# Nanobody design against a Planctomycetia serine acetyltransferase

The target was a serine acetyltransferase from Planctomycetia, an enzyme of cysteine biosynthesis.

Target sequence: MRPALQACRSLLFAIRSIRLLPHLLLWHLSPRRDLITLDILRWSEAFLRLPENHADARTFFVLMIRFKEYRSLFYLRLGAAAGLVRFLCPPMESLLLFCEDIGPGLIIQHGHGAVIVAERIGAYCWINQQVTLGTGPRPGSPILGDHVRIAPGAKVLGHIRIGDRSIVGANAVVTKDVPPDVTVVGVPAYIMRRDGVRVREEL

Starting nanobody (VHH): DVQLVESGGGLVQPGGSLRLSCAASESGPNSYSTAWYRQGPGEQRELVAVINRGNRTFYADSVKGRFTISRDNAKNMVYLLMSNLRPEDTAVYYCNRAATKPWGQGTQVTVSS

Folding the sequences together gives this model.
């Protein structure tokens, strides 16, 4: 790597990190500090592949700089305090995230066009692009269990429960409760896999 | 749902060691992260240690180098080995897989002469 290019990149990182000092302070002062720490650990594990699992200032800065989706989650964790600092590092504009009760380690990968409105999202869920979680024929918002994956383009609509460790397949439309440990696909969604075994079961 | 039960607390002298246990009521996937928290008198609950999928670990600065978290998946146990204990480590210790799940009763650790 050319020395001038490396120096340029180091300077840019330093400048962007300075603008994130208020965010670092708010992380440590937040009543949700431990949730933010667990988010950093999960995002770091998923996307940074570091030799050791870190939740330090440098790791936080890297996540804030590289992932607009992480910024959106971080600001949701901060709540009203986000208003003090979000102009310095704007969140992802095409991602709507509204949920008061989000467990640790939510991953939002390629969050473009995602509308995430849920009553609760459990621990260590993974949500991709162009997903819609929201109201449907049954008034109210979805409840996601722990370790749920929502694949690209899926729609999960209404006051329904997605059970722990279940997967909603790409472009599936789910309007009924999903038990744990299944994969659902299709429009309308049906169970394609239960406990690792391929099946075809209606919801 | 899987329930988590803390045990192994007690009274120890400064500099002593103690091993806490976190037992799951049923077998669970090895991919679950488990965290230890503690709450001292009049304090907010704080994260102490985490063990993630693949046995990667994290420690709060106040305990790094003194505490070790480990997991035995065959027994569905997570342990917190506490060494070189100090009076400020006095707290009720809790384990949890997700902050949205109900907290257990915890296990009291008291470090006193």
């Amino acid at each position: 790597m050319r020395p001038a290019l490396q120096a340029c990149r180091s300077l840019l990182f330093a400048i962007r990190s300075i603008r994130l000092l208020p965010h670092l302070l708010l992380w440590h002062l937040s009543p949700r500090r431990d949730l933010i720490t667990l988010d950093i650990l999960r995002w770091s594990e998923a996307f940074l592949r570091l030799p050791e699992n870190h939740a330090d200032a440098r790791t936080f800065f890297v996540l804030m700089i590289r992932f607009k989706e992480y910024r959106s989650l971080f600001y949701l964790r901060l709540g009203a305090a986000a208003g003090l600092v979000r102009f310095l590092c704007p969140p992802m504009e095409s991602l709507l995230l509204f949920c008061e009760d989000i467990g640790p380690g939510l991953i939002i990968q390629h969050g473009h066009g995602a509308v995430i409105v849920a009553e609760r999202i459990g621990a260590y869920c993974w949500i991709n692009q162009q997903v819609t979680l929201g109201t449907g024929p049954r008034p109210g918002s979805p409840i996601l269990g722990d370790h749920v994956r929502i694949a690209p383009g899926a729609k999960v609509l209404g006051h329904i429960r997605i059970g722990d460790r279940s997967i909603v397949g790409a472009n599936a439309v789910v309007t009924k409760d999903v038990p744990p440990d299944v994969t659902v696909v299709g429009v309308p969604a049906y169970i394609m896999r239960r406990d690792g075994v391929r099946v075809r079961e209606e919801l | 749902d899987v329930q988590l039960v803390e045990s192994g607390g007690g009274l120890v002298q400064p500099g002593g060691s103690l091993r806490l246990s976190c037992a799951a009521s049923e077998s669970g996937p090895n991919s679950y992260s488990t965290a230890w928290y503690r709450q001292g008198p009049g304090e907010q609950r704080e994260l102490v240690a985490v063990i993630n999928r693949g046995n990667r670990t994290f420690y709060a600065d106040s305990v790094k180098g003194r505490f070790t978290i480990s997991r035995d998946n065959a027994k569905n146990m997570v342990y917190l080995l506490m060494s070189n204990l100090r009076p400020e480590d006095t707290a009720v210790y809790y384990c949890n897989r997700a902050a949205t799940k109900p907290w257990g009763q915890g296990t009291q650790v008291t470090v006193s002469s």

The site combined a helical stretch of the target (D34, T37, L38, L41, R42, E45), the following loop (L50 to A55), and other loop residues including P104, R120, Y124 and R165. Numbering is sequential along each chain and follows no antibody scheme. All structures and outcomes were computed, not measured in experiments.

Mutations always refer to the binder. Each mutant was built on the working design, the best up to that point, and its mutations were kept only where stated.

## 1. S33H+N52M+F58Y

In CDR1, S33 rested against target Y124. In CDR2, N52 grazed target E45 and N53, while F58 covered target T37, L41 and A55. With these mutations, the binder likely ranked above the starting design, and all three were kept.

H33 added hydrogen bonds to target E45 and Y124 and contact with R42. M52 lay against target N53, and Y58 kept the old ring's partners. Histidine's longer, polar side chain may have suited this patch, although its contribution was not isolated.

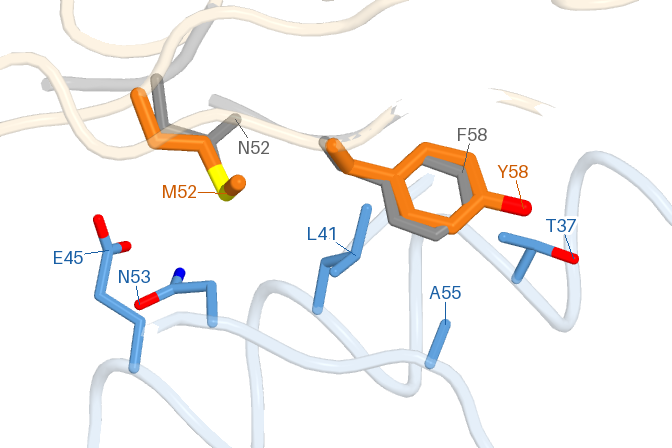
F58Y and N52M near target T37, L41, E45, N53 and A55, with old side chains gray, new ones orange and target residues blue. In every panel, a dashed line is a polar contact in that particular model; only those that persist from model to model count as bonds in the text.

## 2. Y58K+A99T

Y58 covered target T37, L41 and A55, whereas A99 in CDR3 had no stable partner. The prediction was much poorer binding, with no reliable placement on the target. Charged, flexible lysine was probably a poor substitute for a ring on this largely nonpolar patch, though A99T may have contributed.

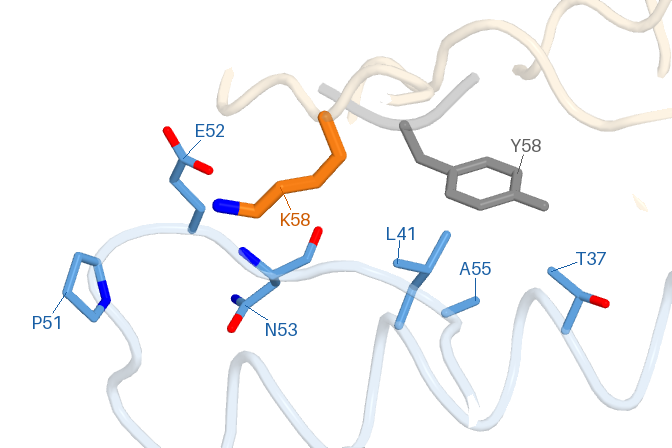
Y58K beside target T37, L41, N53 and A55.

## 3. G54K+R56S+A98V

In CDR2, G54 had no lasting contact, while R56 hydrogen-bonded to target N53 and the backbone of L50 and P51. A98 in CDR3 sat against target P104 and Y124. Modelled target engagement fell sharply relative to the working design.

K54 reached target E45 and V98 met A123, but S56 held only N53. Serine was probably too short to reach the loop backbone as arginine had.

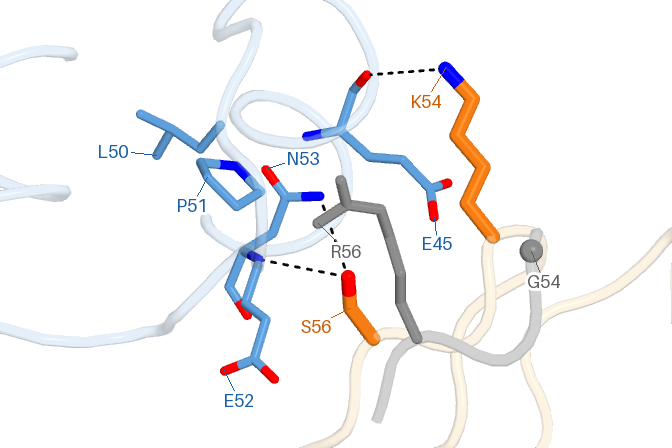
R56S and G54K with target E45 and L50 to N53.

## 4. V50F+M52F

These CDR2 residues touched target L38 and N53, respectively. With two phenylalanines, the binder was predicted to rank far below the working design.

F50 added target Y124, and F52 added L41 and E45. However, binder H33 lost both hydrogen bonds, and framework L47 lost its backbone bond to target D34. The bulky rings may have displaced neighboring polar groups.

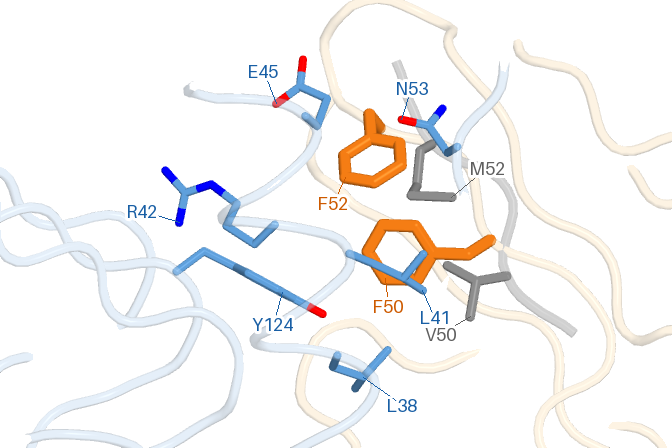
M52F and V50F among target L38, L41, E45, N53 and Y124.

## 5. R53T+R56E

R53 in CDR2 only brushed target E45, while R56 gripped the target's L50 to N53 loop. The expected result was poorer binding.

T53 gained a hydrogen bond to target E45, but E56 kept only a faint contact with L50. Glutamate cannot donate arginine's hydrogen bonds, and its charge probably suited the acidic surroundings poorly.

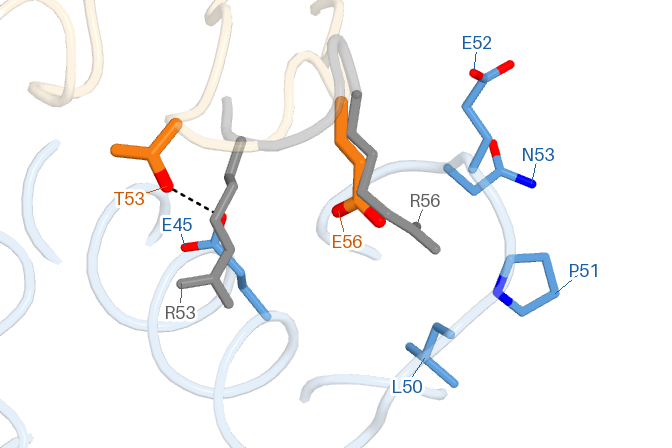
R56E and R53T near target E45 and L50 to N53.

## 6. R56Y+A98V+K101E

R56 bonded to the target loop, A98 touched target P104 and Y124, and K101 in CDR3 lay near the like-charged target R120. Computed engagement was greatly reduced, and no dependable pose emerged. Any relief of repulsion at position 101 was apparently outweighed, perhaps by losing arginine or enlarging position 98.

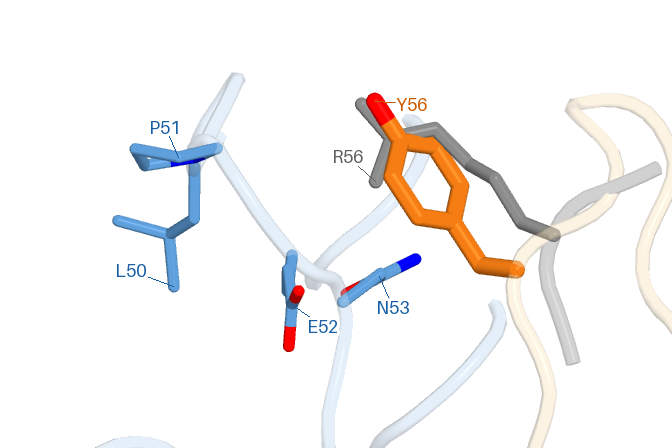
R56Y beside target L50, P51, E52 and N53.

## 7. A98V+A99D

A98 lay against target P104 and Y124, while A99 made no consistent contact. With this CDR3 pair, the binder likely ranked far below the working design.

It could not be positioned with confidence, even with binder R56 intact. Branched valine may have crowded the interface, or aspartate may have disturbed CDR3.

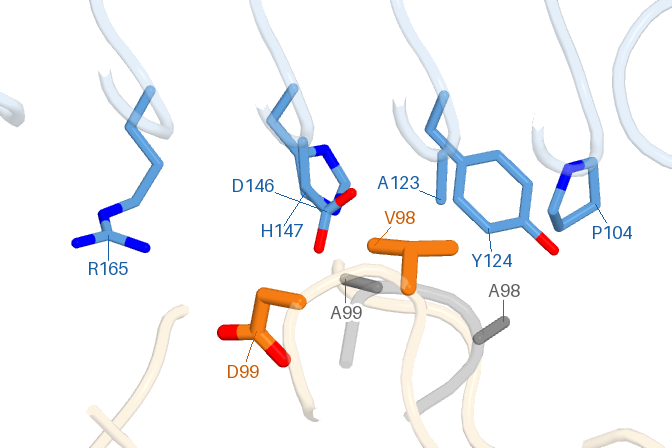
A98V and A99D laid onto the earlier design's pose, near target P104, A123, Y124 and D146.

## 8. R56Y+Y58N+T100H

R56 held the target loop, Y58 covered target T37, L41 and A55, and T100 in CDR3 skimmed target D146. Binding was predicted to weaken.

Y56 met target E45 instead of the loop, and N58 retained only L41. H100 found target G103 and G122, while binder H33 lost its bond to Y124. The new CDR3 contacts seemingly could not offset these losses.

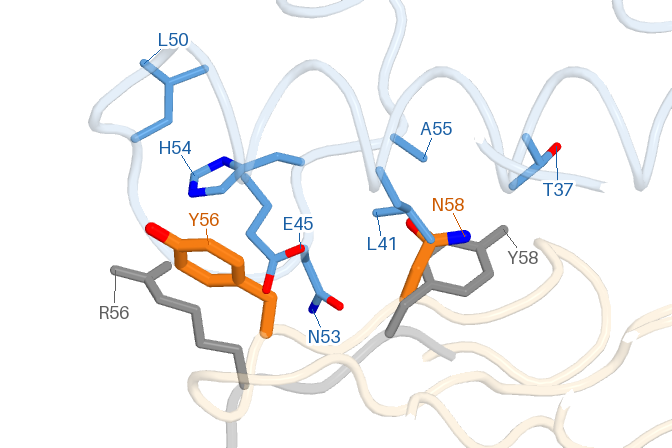
R56Y and Y58N with target T37, L41, E45, N53 and A55.

## 9. M52R+T57A+K101W

M52 leaned on target N53, which CDR2's T57 only grazed, and K101 sat near target R120. Modelled engagement dropped relative to the working design.

R52 formed a salt bridge with target E45 and a hydrogen bond to the L41 backbone. A57 still grazed target N53, and W101 found no stable partner. These apparently favorable contacts did not explain the decline.

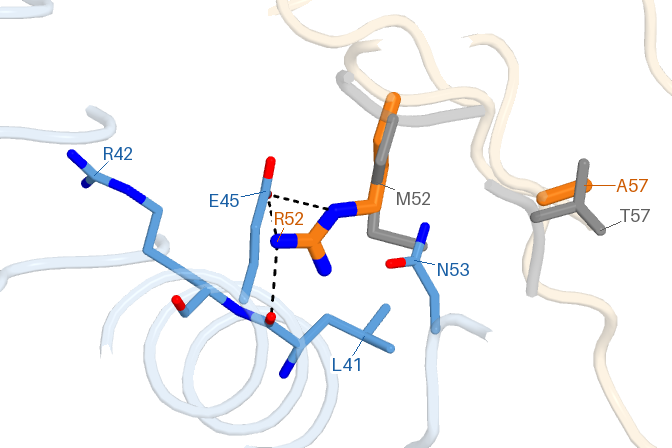
M52R and T57A near target L41, R42, E45 and N53.

## 10. R56P+Y58P+R97Y

R56 bonded to the target loop, Y58 lay over target T37, L41 and A55, and R97 in CDR3 brushed target Y124. With these mutations, the predicted rank was far below that of the working design.

No trustworthy pose resulted. The prolines removed two contacting side chains and, lacking backbone amide hydrogens, may also have distorted the CDR2 strand.

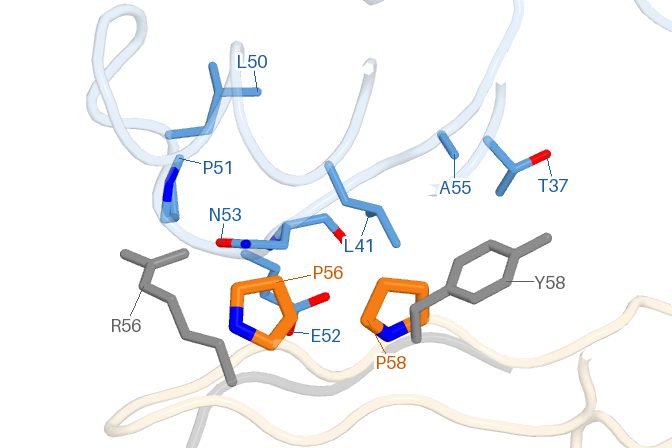
R56P and Y58P laid onto the earlier design's pose, with target T37, L41, L50 to N53 and A55.

## 11. R53I+R56Y+K101E

R53 skimmed target E45, R56 held the target loop, and K101 neighbored target R120. Much poorer binding was expected, and the binder's placement was uncertain. Removing three positive charges, including the loop-bonding arginine, plausibly disfavored a site with several acidic residues.

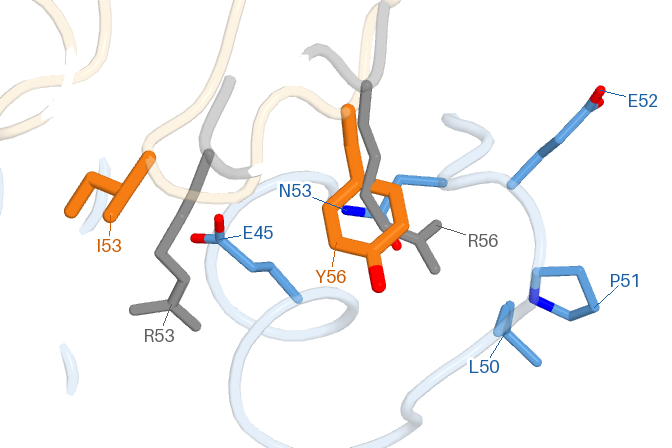
R56Y and R53I beside target E45 and L50 to N53.

## 12. R56Q+T57H+Y58F

R56 bonded to target L50, P51 and N53, T57 grazed N53, and Y58 covered target T37, L41 and A55. Predicted engagement was reduced.

F58 and H57 kept their predecessors' contacts, but Q56 touched target N53 without hydrogen bonding, and binder M52 lost its contact there. This suggested that a looser hold on the loop mattered more than the missing tyrosine hydroxyl.

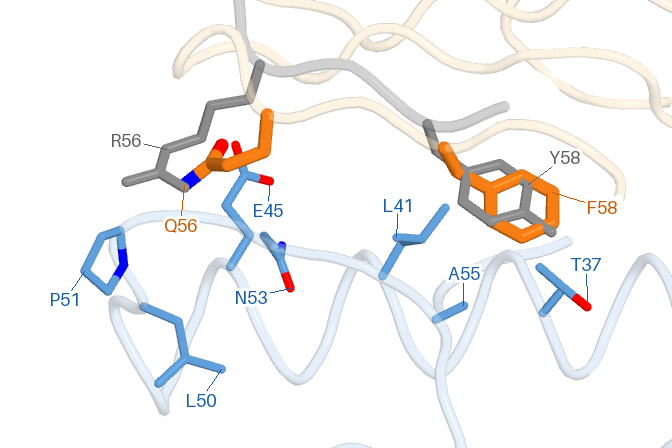
Y58F and R56Q with target T37, L41, L50, P51, N53 and A55.

## 13. M52L+A98Y

M52 contacted target N53, and A98 contacted target P104 and Y124. With both replaced, the binder likely ranked far below the working design.

It adopted no convincing pose. Tyrosine may have been too large for position 98, consistent with the valine mutants, although an effect of leucine could not be excluded.

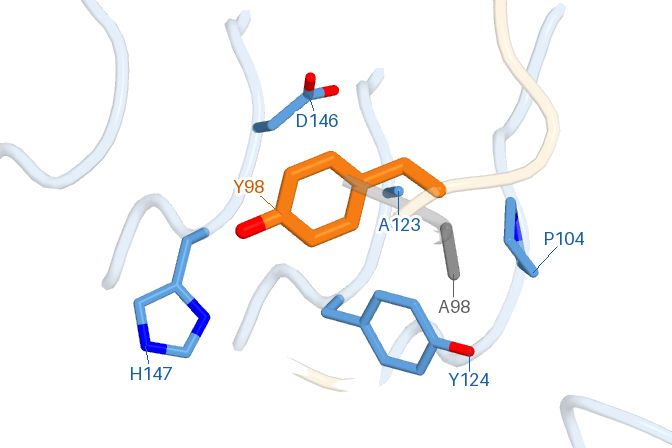
A98Y near target P104, A123, Y124, D146 and H147.

## 14. G54K+A99G

Neither G54 in CDR2 nor A99 in CDR3 had a steady partner on the target. The prediction was improved binding, and both mutations joined the working design.

K54 made no stable contact and G99 only brushed target P104, so their contacts did not explain the gain. In this pose, binder R53 bonded through its backbone to target E45, and A98 lay against target L38 and Y124. Glycine may have let CDR3 settle differently, or lysine may have complemented the nearby acidic surface.

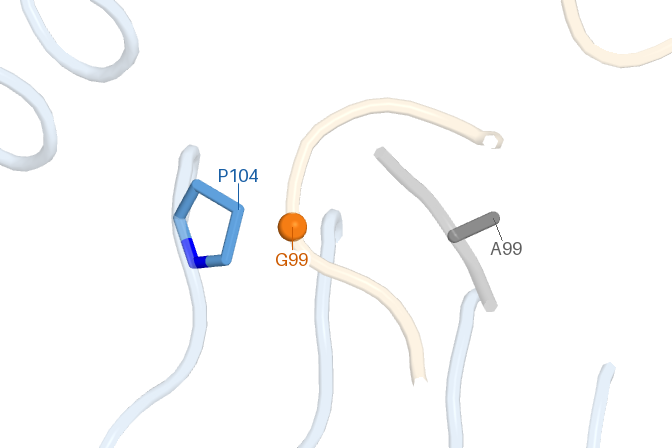
A99G near target P104, with the old binder laid onto the new pose.

## 15. S31H+R56H+A98I

S31 in CDR1 had no regular contact, R56 bonded to target L50 and N53, and A98 touched target L38 and Y124. Computed engagement fell steeply relative to the new working design.

H31 remained unengaged and I98 added target P104, but H56 made neither loop hydrogen bond, and binder R53 lost target E45. Shorter reach at position 56 and extra bulk at 98 were both plausible causes.

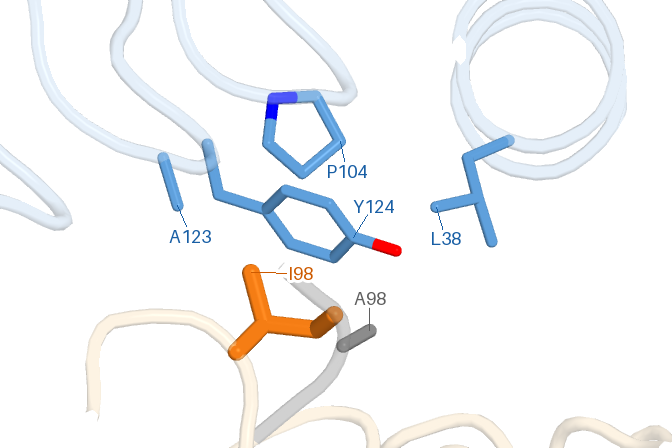
A98I among target L38, P104, A123 and Y124.

## 16. R53D+Y58S

R53 lay against target E45 and bonded to it through the binder backbone, while Y58 covered target T37, L41 and A55. The modelled outcome was poorer binding.

D53 kept the backbone bond but put a negative charge beside target E45. S58 retained only target L41, and binder R56 left the loop for E45. Repulsion and loss of the ring probably both contributed.

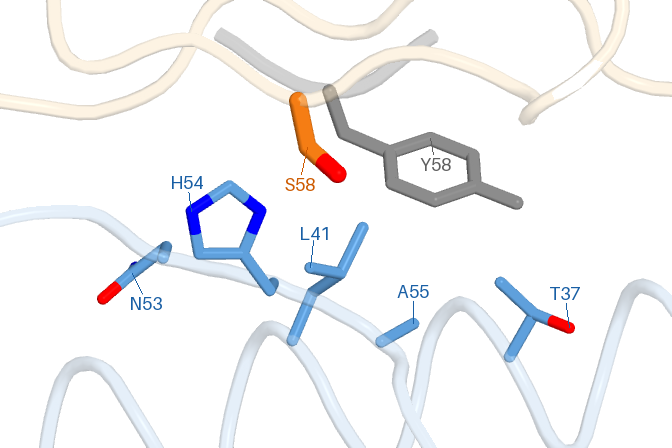
Y58S beside target T37, L41, N53, H54 and A55.

## What the target wants from a binder

The best design overall was mutant 14, carrying S33H+N52M+G54K+F58Y+A99G. It was predicted to bind better than the start, with moderate confidence in its interface.

Final sequence: DVQLVESGGGLVQPGGSLRLSCAASESGPNSYHTAWYRQGPGEQRELVAVIMRKNRTYYADSVKGRFTISRDNAKNMVYLLMSNLRPEDTAVYYCNRAGTKPWGQGTQVTVSS

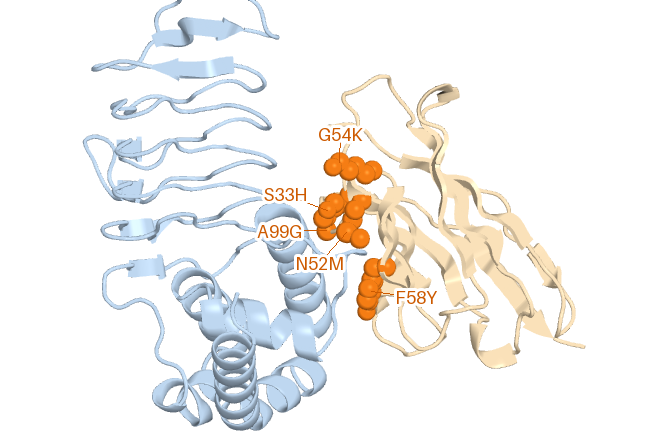
The final complex, with the target pale blue, the binder pale orange and side chains that differ from the start as orange spheres.

The predictions favored a long hydrogen-bond donor, arginine, at binder position 56 for the target's L50 to N53 loop, and an aromatic ring at 58 over target T37, L41 and A55. They also favored histidine at 33, bridging target E45 and Y124, and small residues at 98 and 99. Nonpolar binder residues L47, V50 and M52 covered the target helix, while R53 and K54 kept CDR2 positively charged.

The predictions argued against replacing R56, removing the ring at 58, enlarging A98, pairing phenylalanines at 50 and 52, or putting acidic residues or prolines at the CDR2 contacts tested. Added contacts often failed to compensate for lost hydrogen bonds. Because every mutant combined mutations, these preferences were inferred from recurring patterns, with no single residue's effect isolated.